An aspartate on a loop of the target, a DUF551 domain-containing protein from Pseudomonadota, faces the CDR3 of the starting nanobody. Elsewhere in the site lie a stretch rich in aromatic residues, a hydrophobic patch and an acidic loop.

Target sequence: MSEWQPIDTAPLDGTMVDLWVVAVPRYNAYFEKYFTDGDDQRLTDCIFEDDQWKHWTEIGDHEYDPHHEPIGDCFKPTHWMPLPEPPQ

Starting nanobody: QVQLVESGGGLVQAGDSLRVSCAGSGFPIKYFSLGWFRQAPGKEREFVASISIDGRIRYADSVRGRFTISRDNAESMMYLQMNSLKPEDTAVYYCAASPHFLGLYYREESFDYWGQGTQVTVSS

Predicted structure:
């Protein structure tokens, strides 16, 4: 069955996969401290596109907005998993 | 301390353009993610646009393609260029600032500093 695979083996051709991402603390020099914007988590239905990982979201701020958008530098993908096969 | 002051609101006709501005004082804005929010009478305040510390830009769907957010760190200014304005854009527009990079869990609660608002009115 499916198990987490290292990110360096992930398909980069737009195949939809699940990702495990780890939160990356980011330094704010004005406050002289790190800020973390989320937790380590599974992101479903991700693709590699435009030389970067993108996650699927159906909710924009204040409204419904289904799309893929960049994961960004607050998270680092570390593993991937193929989507479950449809039921037979 | 961190102070934000909006300006540039006013009365315009539908289809017009308007630019609102946000001046930061008491701090260098380059260390902050910045955002625009708006509140129409009788409605909850809603997200309009943001630009993160590292330059990532987001827009609400209702304004995407018509509005453009930008920042000038040297002048301590953020701008919202509003084109093709509609009566539905009528609201008080607020600028806001956050020390966070705004990751995947972007919310109004991430913004700690707020301006007083500027009124934009778009007539038919």

Every structure and outcome here comes from computation, and no affinity has been measured. Numbering is sequential along each chain rather than by an antibody scheme. All mutations are in the binder, and each variant is compared with the baseline, the best design up to that point.

Variant 1 is p.Phe32Leu + p.Phe101Leu + p.Gly103Lys. In CDR1, Phe32 rests against target Tyr30 and Phe31. In CDR3, Phe101 lies on target Arg26 and hydrogen-bonds through its backbone to target Asp37, while Gly103 grazes target Asp37 and Cys74. Predicted binding is much weaker, and no reliable pose emerges. Losing the aromatic rings or crowding the glycine's position could each be responsible.

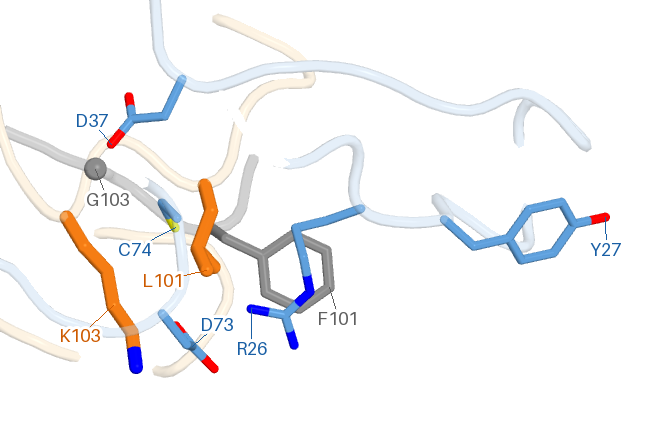
Binder p.Phe101Leu + p.Gly103Lys near target Arg26, Asp37 and Cys74, with old side chains gray, new ones orange and target residues blue. Each close-up shows one of several predicted models, with close polar atoms joined by dashes; some don't hold up in repeat predictions, and the text doesn't count them.

Variant 2, p.Arg58Ala + p.Phe101Asn + p.Leu102Ile, alters a CDR2 arginine salt-bridged to target Glu69, the ring on target Arg26, and a leucine that brushes target Asp37. The calculation strongly disfavors it and cannot place the binder with confidence. Phe101 is again replaced, suggesting that the flat guanidinium of Arg26 prefers an aromatic partner.

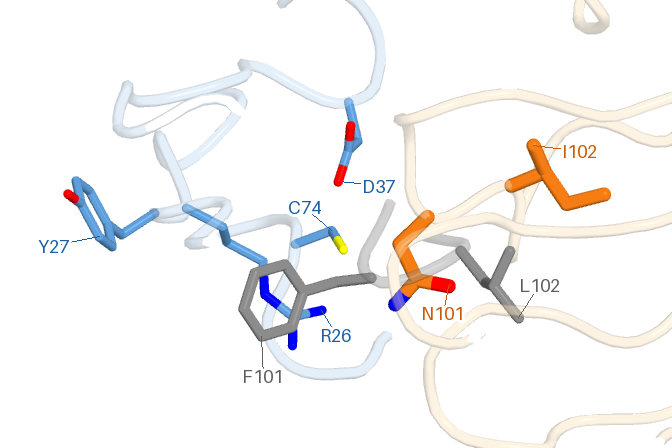
Binder p.Phe101Asn + p.Leu102Ile beside target Arg26, Tyr27, Asp37 and Cys74.

Variant 3 carries p.Ile29Phe + p.Pro99Leu + p.His100Ser. Ile29 has no stable target contact. Pro99, in CDR3, nestles against target Phe31 and Phe35, with a backbone hydrogen bond to target Asn28; His100 touches target Phe35 and hydrogen-bonds to target Asp37. The variant is predicted to bind far worse, with an uncertain pose. Proline restricts the backbone, so its removal may loosen CDR3.

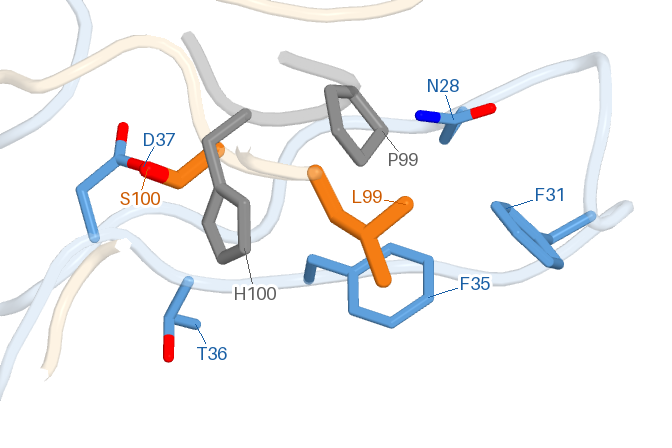
Binder p.Pro99Leu + p.His100Ser with target Asn28, Phe31, Phe35 and Asp37.

In variant 4, p.Gly103Lys + p.Leu104Val, the glycine near target Asp37 changes along with a leucine seated on the target's hydrophobic patch of Leu43, His55, Ile71 and Phe75. The pair is predicted to be highly deleterious. No dependable pose results, but valine may be too short for the patch, and lysine too long for the space beside it.

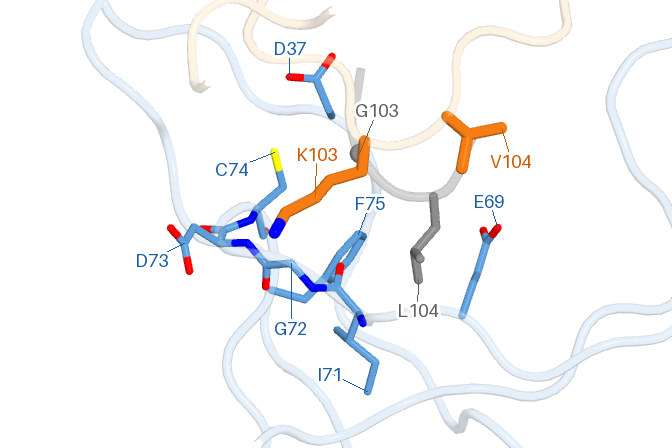
Binder p.Gly103Lys + p.Leu104Val overlaid on the baseline pose, near target Asp37, Ile71, Cys74 and Phe75.

Variant 5 combines p.Arg58Lys + p.Pro99Leu + p.Phe101Gln, at residues that meet target Glu69, the target Phe31 and Phe35 rings, and target Arg26, respectively. Predicted affinity is far lower, and the binder's placement is unresolved. Lysine preserves the positive charge, so suspicion falls more on the lost proline and aromatic ring.

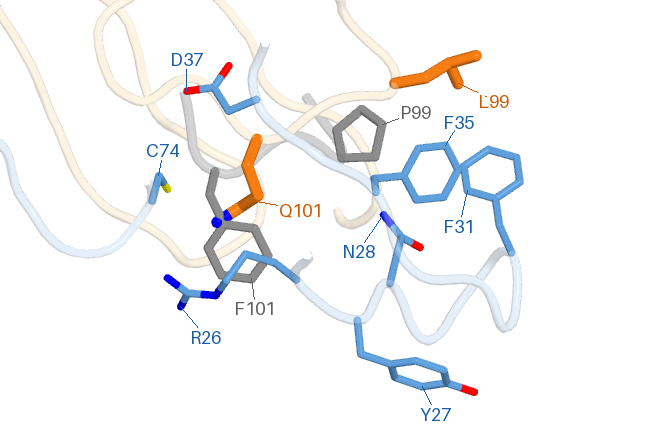
Binder p.Pro99Leu + p.Phe101Gln among target Arg26, Asn28, Phe31 and Phe35.

Variant 6 is p.Phe27Gly + p.Phe32Trp + p.Glu108Leu. Phe27 skims target Tyr30, Phe32 leans on target Tyr30 and Phe31, and Glu108 makes no lasting contact. This set is heavily disfavored by the calculation and yields no trustworthy pose. Tryptophan may be too bulky at position 32, or glycine may deprive CDR1 of internal support.

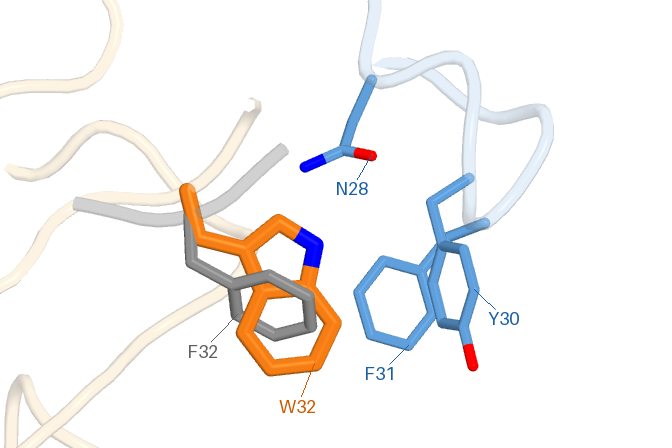
Binder p.Phe32Trp overlaid on the baseline pose, beside target Asn28, Tyr30 and Phe31.

Variant 7, p.Gly26Tyr + p.Leu104Val, replaces a CDR1 glycine at the edge of target Tyr30 and the leucine on the hydrophobic patch. It is predicted to bind worse. The binder adopts a different pose, in which Tyr26 finds no stable partner and Val104 leaves the patch, touching target Gly38 and making a backbone hydrogen bond to target Asp37. This fits the idea that the patch needs leucine's reach.

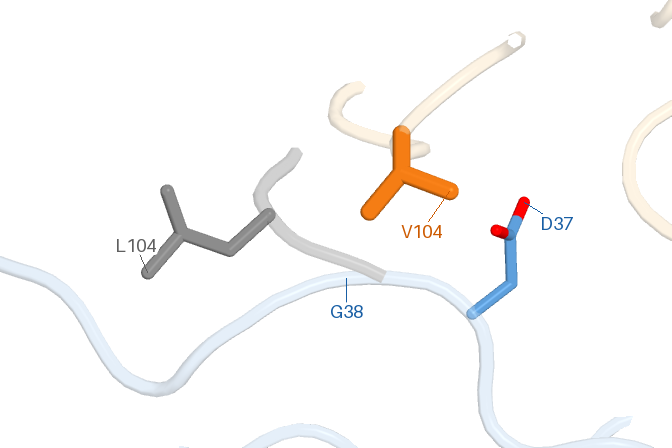
Binder p.Leu104Val near target Asp37 and Gly38, with the earlier binder overlaid on the variant's pose.

Variant 8 introduces p.Tyr31Trp + p.Asp54Trp. Tyr31 covers target Ala29 and Tyr30, its backbone bonded to target Asn28. Asp54, in CDR2, forms a salt bridge with target Arg26 but also lies near the like-charged target Asp73. Predicted binding weakens sharply, leaving no credible pose. Any relief of repulsion is probably outweighed by the lost salt bridge or the added bulk.

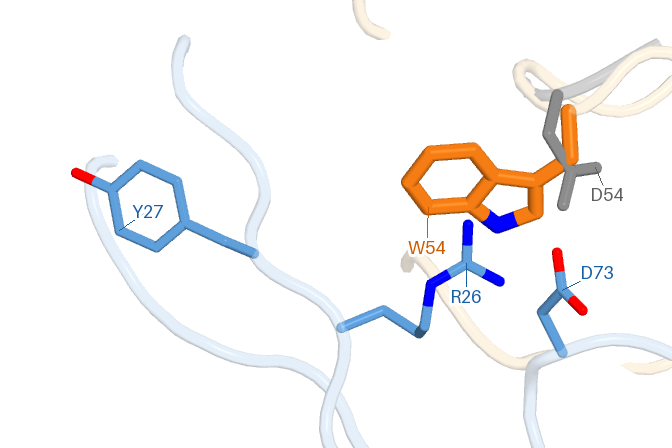
Binder p.Asp54Trp overlaid on the baseline pose, with target Arg26, Tyr27 and Asp73.

Variant 9 is p.Arg58Gly + p.Leu102Ile + p.Gly103Ser. Arg58 pairs with target Glu69, while Leu102 and Gly103 only brush target Asp37. The calculation favors this variant, and it becomes the baseline. Ser103 hydrogen-bonds to target Asp37 through both side chain and backbone, and touches target Cys74; Gly58 and Ile102 make only glancing contacts. The backbones of binder Leu104 and Tyr105 now also bond to Asp37, whereas His100 and Phe101 give up their bonds to it and Leu104 loses target Ile71. Gathering donors around the carboxylate plausibly outweighs the lost salt bridge, though no mutation is tested alone.

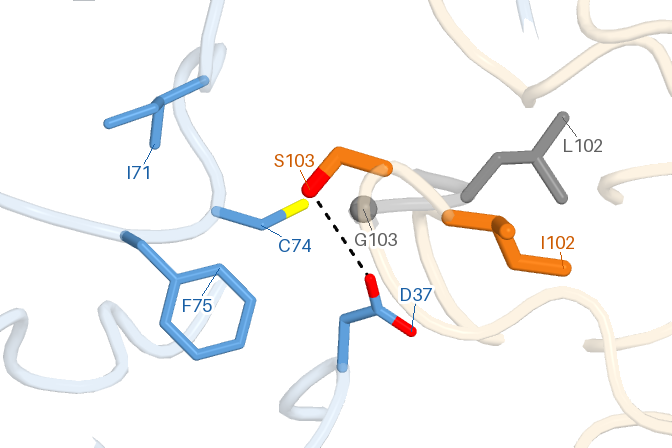
Binder p.Leu102Ile + p.Gly103Ser with target Asp37, Ile71, Cys74 and Phe75.

Variant 10 makes p.Pro99Arg + p.Ile102Met + p.Tyr106Arg, all in CDR3. Pro99 sits against target Phe31 and Phe35, Ile102 lightly touches target Asp37 and Cys74, and Tyr106 rests on target Ile59. Predicted affinity is much lower, with no well-defined pose. The arginines put charge where rings met nonpolar surfaces, which is likely to be costly.

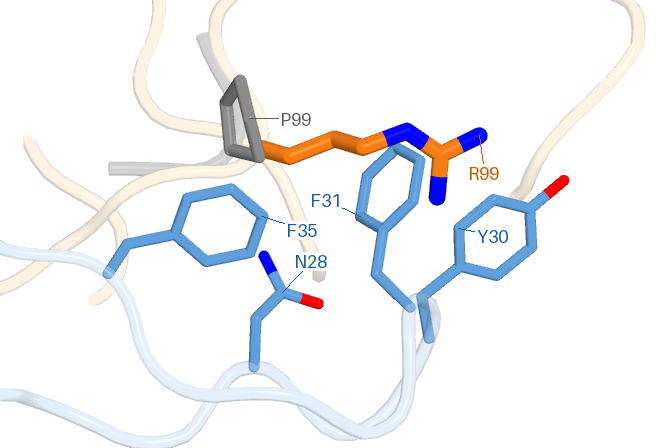
Binder p.Pro99Arg overlaid on the baseline pose, near target Asn28, Tyr30, Phe31 and Phe35.

Variant 11, p.Tyr31Asn + p.Asp54Tyr + p.Leu104Pro, changes the binder's partners for target Tyr30, target Arg26 and the hydrophobic patch. Leu104 also has a backbone bond to target Asp37. The combination is predicted to be severely deleterious, and the pose is indeterminate. Proline has no amide hydrogen to offer a carboxylate, although the other mutations also remove contacting side chains.

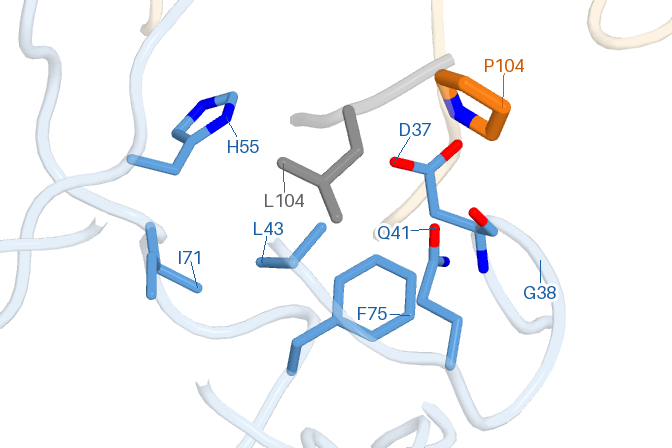
Binder p.Leu104Pro overlaid on the baseline pose, with target Asp37, Leu43, His55 and Phe75.

Variant 12 pairs p.Ile102Arg + p.Leu104Tyr. Ile102 lies at the margin of target Asp37 and Cys74, and Leu104 contacts target Leu43, His55 and Phe75. It is predicted to bind much worse and gives no convincing pose. Tyrosine may be too large or polar for the patch, and arginine may disturb the loop around Asp37.

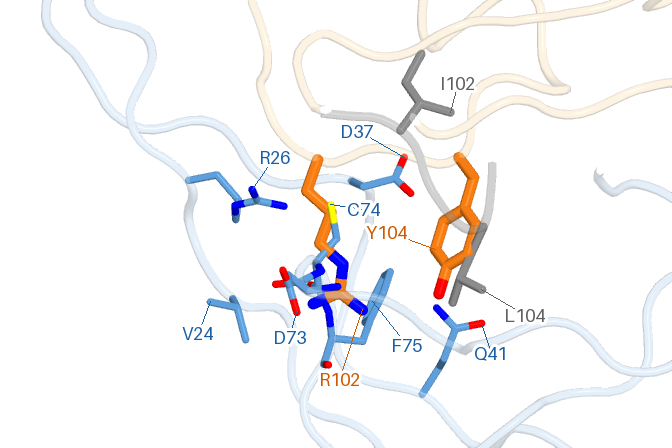
Binder p.Ile102Arg + p.Leu104Tyr overlaid on the baseline pose, near target Arg26, Asp37, Cys74 and Phe75.

Variant 13 is p.His100Arg + p.Arg107Lys. His100 touches target Phe35 and hydrogen-bonds to the backbone of target Thr36; Arg107 has no consistent partner. Predicted binding is stronger, and both mutations enter the baseline. Arg100 lies along target Phe35 and Thr36, Lys107 stays out of contact, and binder Asp54 is no longer close to target Asp73. A long, positive side chain may suit this acidic target, but the small contact changes do not establish the cause.

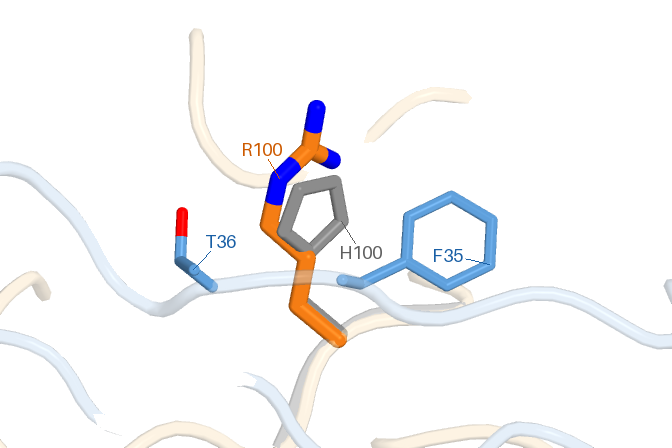
Binder p.His100Arg beside target Phe35 and Thr36.

Variant 14 carries p.Gly58Arg + p.Ser103Gly + p.Leu104Phe. Gly58 grazes target Ile59 and Gly60, Ser103 bonds to target Asp37, and Leu104 occupies the hydrophobic patch. The calculation disfavors it. Arg58 regains the salt bridge to target Glu69, and Phe104 covers the patch out to target Ile71, but Gly103 keeps only the backbone bond to Asp37. The serine hydroxyl may matter more than those gains, or the larger residues may fit poorly.

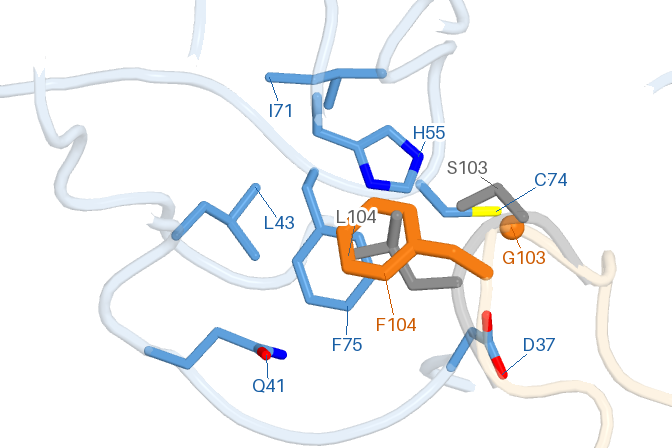
Binder p.Ser103Gly + p.Leu104Phe with target Asp37, Leu43, His55, Ile71 and Phe75.

In variant 15, p.Gly58Asn + p.Tyr59Leu + p.Tyr106Phe, the glycine changes together with binder Tyr59, whose backbone bonds to that of target Gly60, and binder Tyr106, which lies on target Ile59. Predicted affinity is lower. Asn58 has no stable contact and Leu59 merely skims the target, while Phe106 stays on target Ile59 and binder Arg56 gains a bond to the backbone of target Ile71. Losing the backbone pairing with Gly60 is a likely cost.

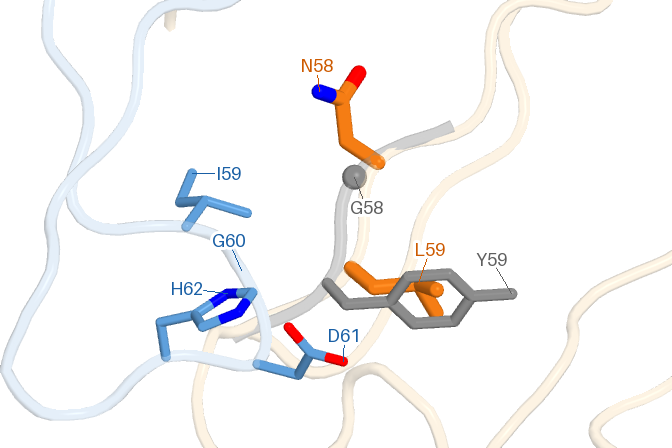
Binder p.Gly58Asn + p.Tyr59Leu along target Ile59, Gly60, Asp61 and His62.

Variant 16, p.Phe32Glu + p.Ile102Tyr, replaces the ring against target Tyr30 and Phe31 and the isoleucine bordering target Asp37 and Cys74. Predicted binding is far weaker. Glu32 retains only target Phe31, and Tyr102 still makes little contact. Binder Phe27 picks up target Tyr30 and Ser103 bonds to the backbone of target Ile71, but binder Phe47 and Tyr59 lose their contacts with target Ile59 and Gly60. A carboxylate probably suits the aromatic stretch poorly, and the disturbance appears to spread.

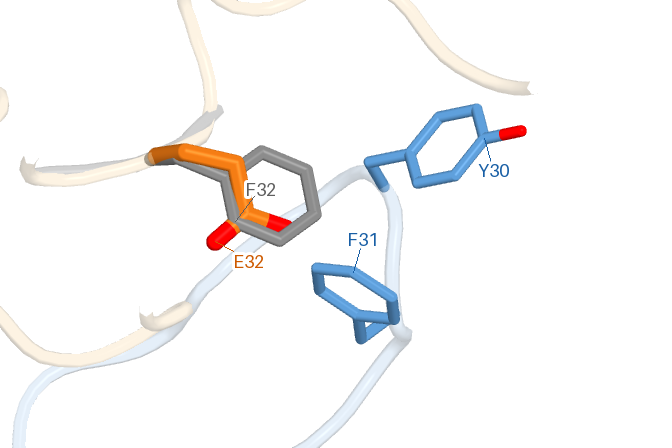
Binder p.Phe32Glu next to target Tyr30 and Phe31.

Variant 17 is p.Tyr31Asp + p.Gly58Met + p.Ser103Thr, at positions meeting target Asn28 through Tyr30, the edge of target Ile59, and target Asp37, respectively. It is predicted to be deleterious. Thr103 preserves serine's bonds, Met58 reaches target Ile59 and Glu69, and binder Gly26 and Phe27 engage target Tyr30. However, Asp31 loses target Ala29, binder Asp54 loses its salt bridge to target Arg26, and binder Tyr105 loses its backbone bond to Asp37. The added contacts seem not to compensate.

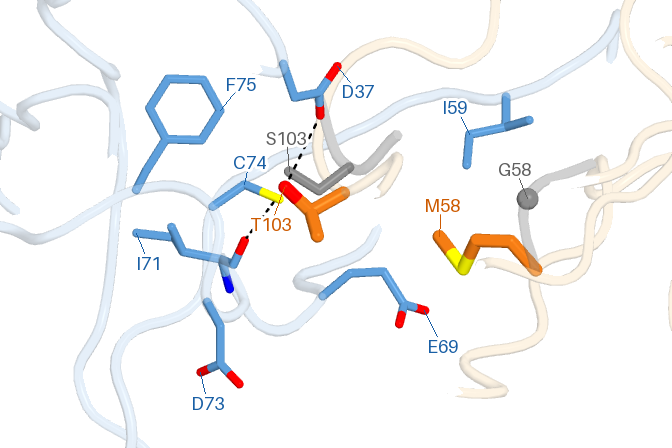
Binder p.Gly58Met + p.Ser103Thr with target Asp37, Ile59, Glu69 and Cys74.

Variant 18 combines p.Arg56Val + p.Phe101Tyr + p.Tyr105Ser. Arg56 bonds to the backbone of target Pro70, and Phe101 lies on target Arg26. Tyr105 touches target Asp37, Gly38 and Gln41, with hydrogen bonds to Gln41 and, through its backbone, Asp37. The variant is predicted to bind better and becomes the baseline. Val56 has no steady contact, and Tyr101 keeps a ring on Arg26. Ser105 gives up Gly38 and Gln41 but adds bonds to both the side chain and backbone of Asp37. A short hydroxyl donor probably suits that carboxylate, although the other mutations may contribute.

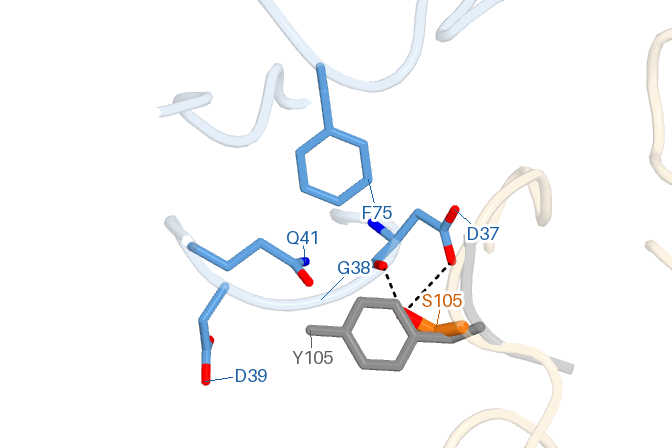
Binder p.Tyr105Ser among target Asp37, Gly38, Asp39 and Gln41.

Variant 19 makes p.Pro28Tyr + p.Pro99Leu + p.Tyr106Leu. Binder Pro28 rests on target Tyr30, Pro99 on target Phe31 and Phe35, and Tyr106 on target Ile59. The calculation disfavors it by a wide margin, and no pose is assigned with confidence. Removing prolines from both CDR1 and CDR3 may relax the loop shapes that fit the aromatic stretch.

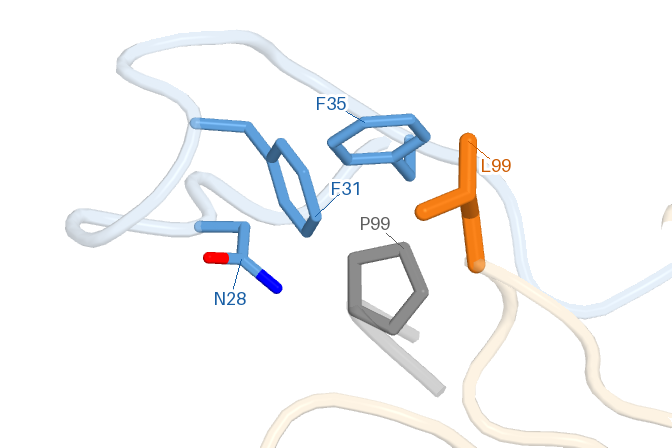
Binder p.Pro99Leu beside target Asn28, Phe31 and Phe35.

The best design overall is variant 18, which carries p.Arg56Val + p.Arg58Gly + p.His100Arg + p.Phe101Tyr + p.Leu102Ile + p.Gly103Ser + p.Tyr105Ser + p.Arg107Lys. It is predicted to bind far better than the starting nanobody, with a confidently modelled interface.

Final nanobody: QVQLVESGGGLVQAGDSLRVSCAGSGFPIKYFSLGWFRQAPGKEREFVASISIDGVIGYADSVRGRFTISRDNAESMMYLQMNSLKPEDTAVYYCAASPRYISLSYKEESFDYWGQGTQVTVSS

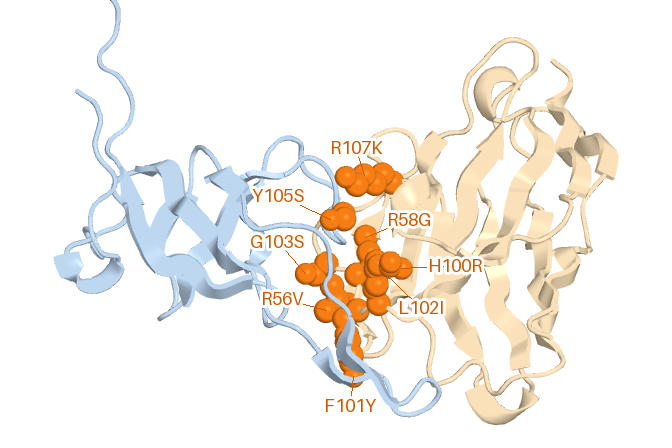
The whole final complex, with the target pale blue, the binder pale orange and side chains that differ from the start as orange spheres.

The predictions favor a binder that surrounds target Asp37 with hydrogen-bond donors: small hydroxyl side chains at binder positions 103 and 105, and the backbone from 103 through 105. Between the serines, leucine is the preferred fit for target Leu43, His55 and Phe75. The target's aromatic stretch is best met by binder Pro28, Tyr31, Phe32 and Pro99, with Arg100 along target Phe35 and Thr36. Target Arg26 favors an aromatic ring at binder position 101 and a carboxylate at 54. At target Ile59 and Gly60, the favored arrangement has packing from binder Phe47 and Tyr106, backbone pairing from binder Tyr59, and glycine at binder position 58; the salt bridge to target Glu69 appears dispensable.

The calculations argue against replacing binder Phe32, Pro99 or Leu104, removing the ring at 31 or 101, or placing lysine at 103 or a bulky aromatic at 54. Because every variant combines mutations, these preferences are inferences from recurring patterns, and whether any of these designs actually binds remains unknown.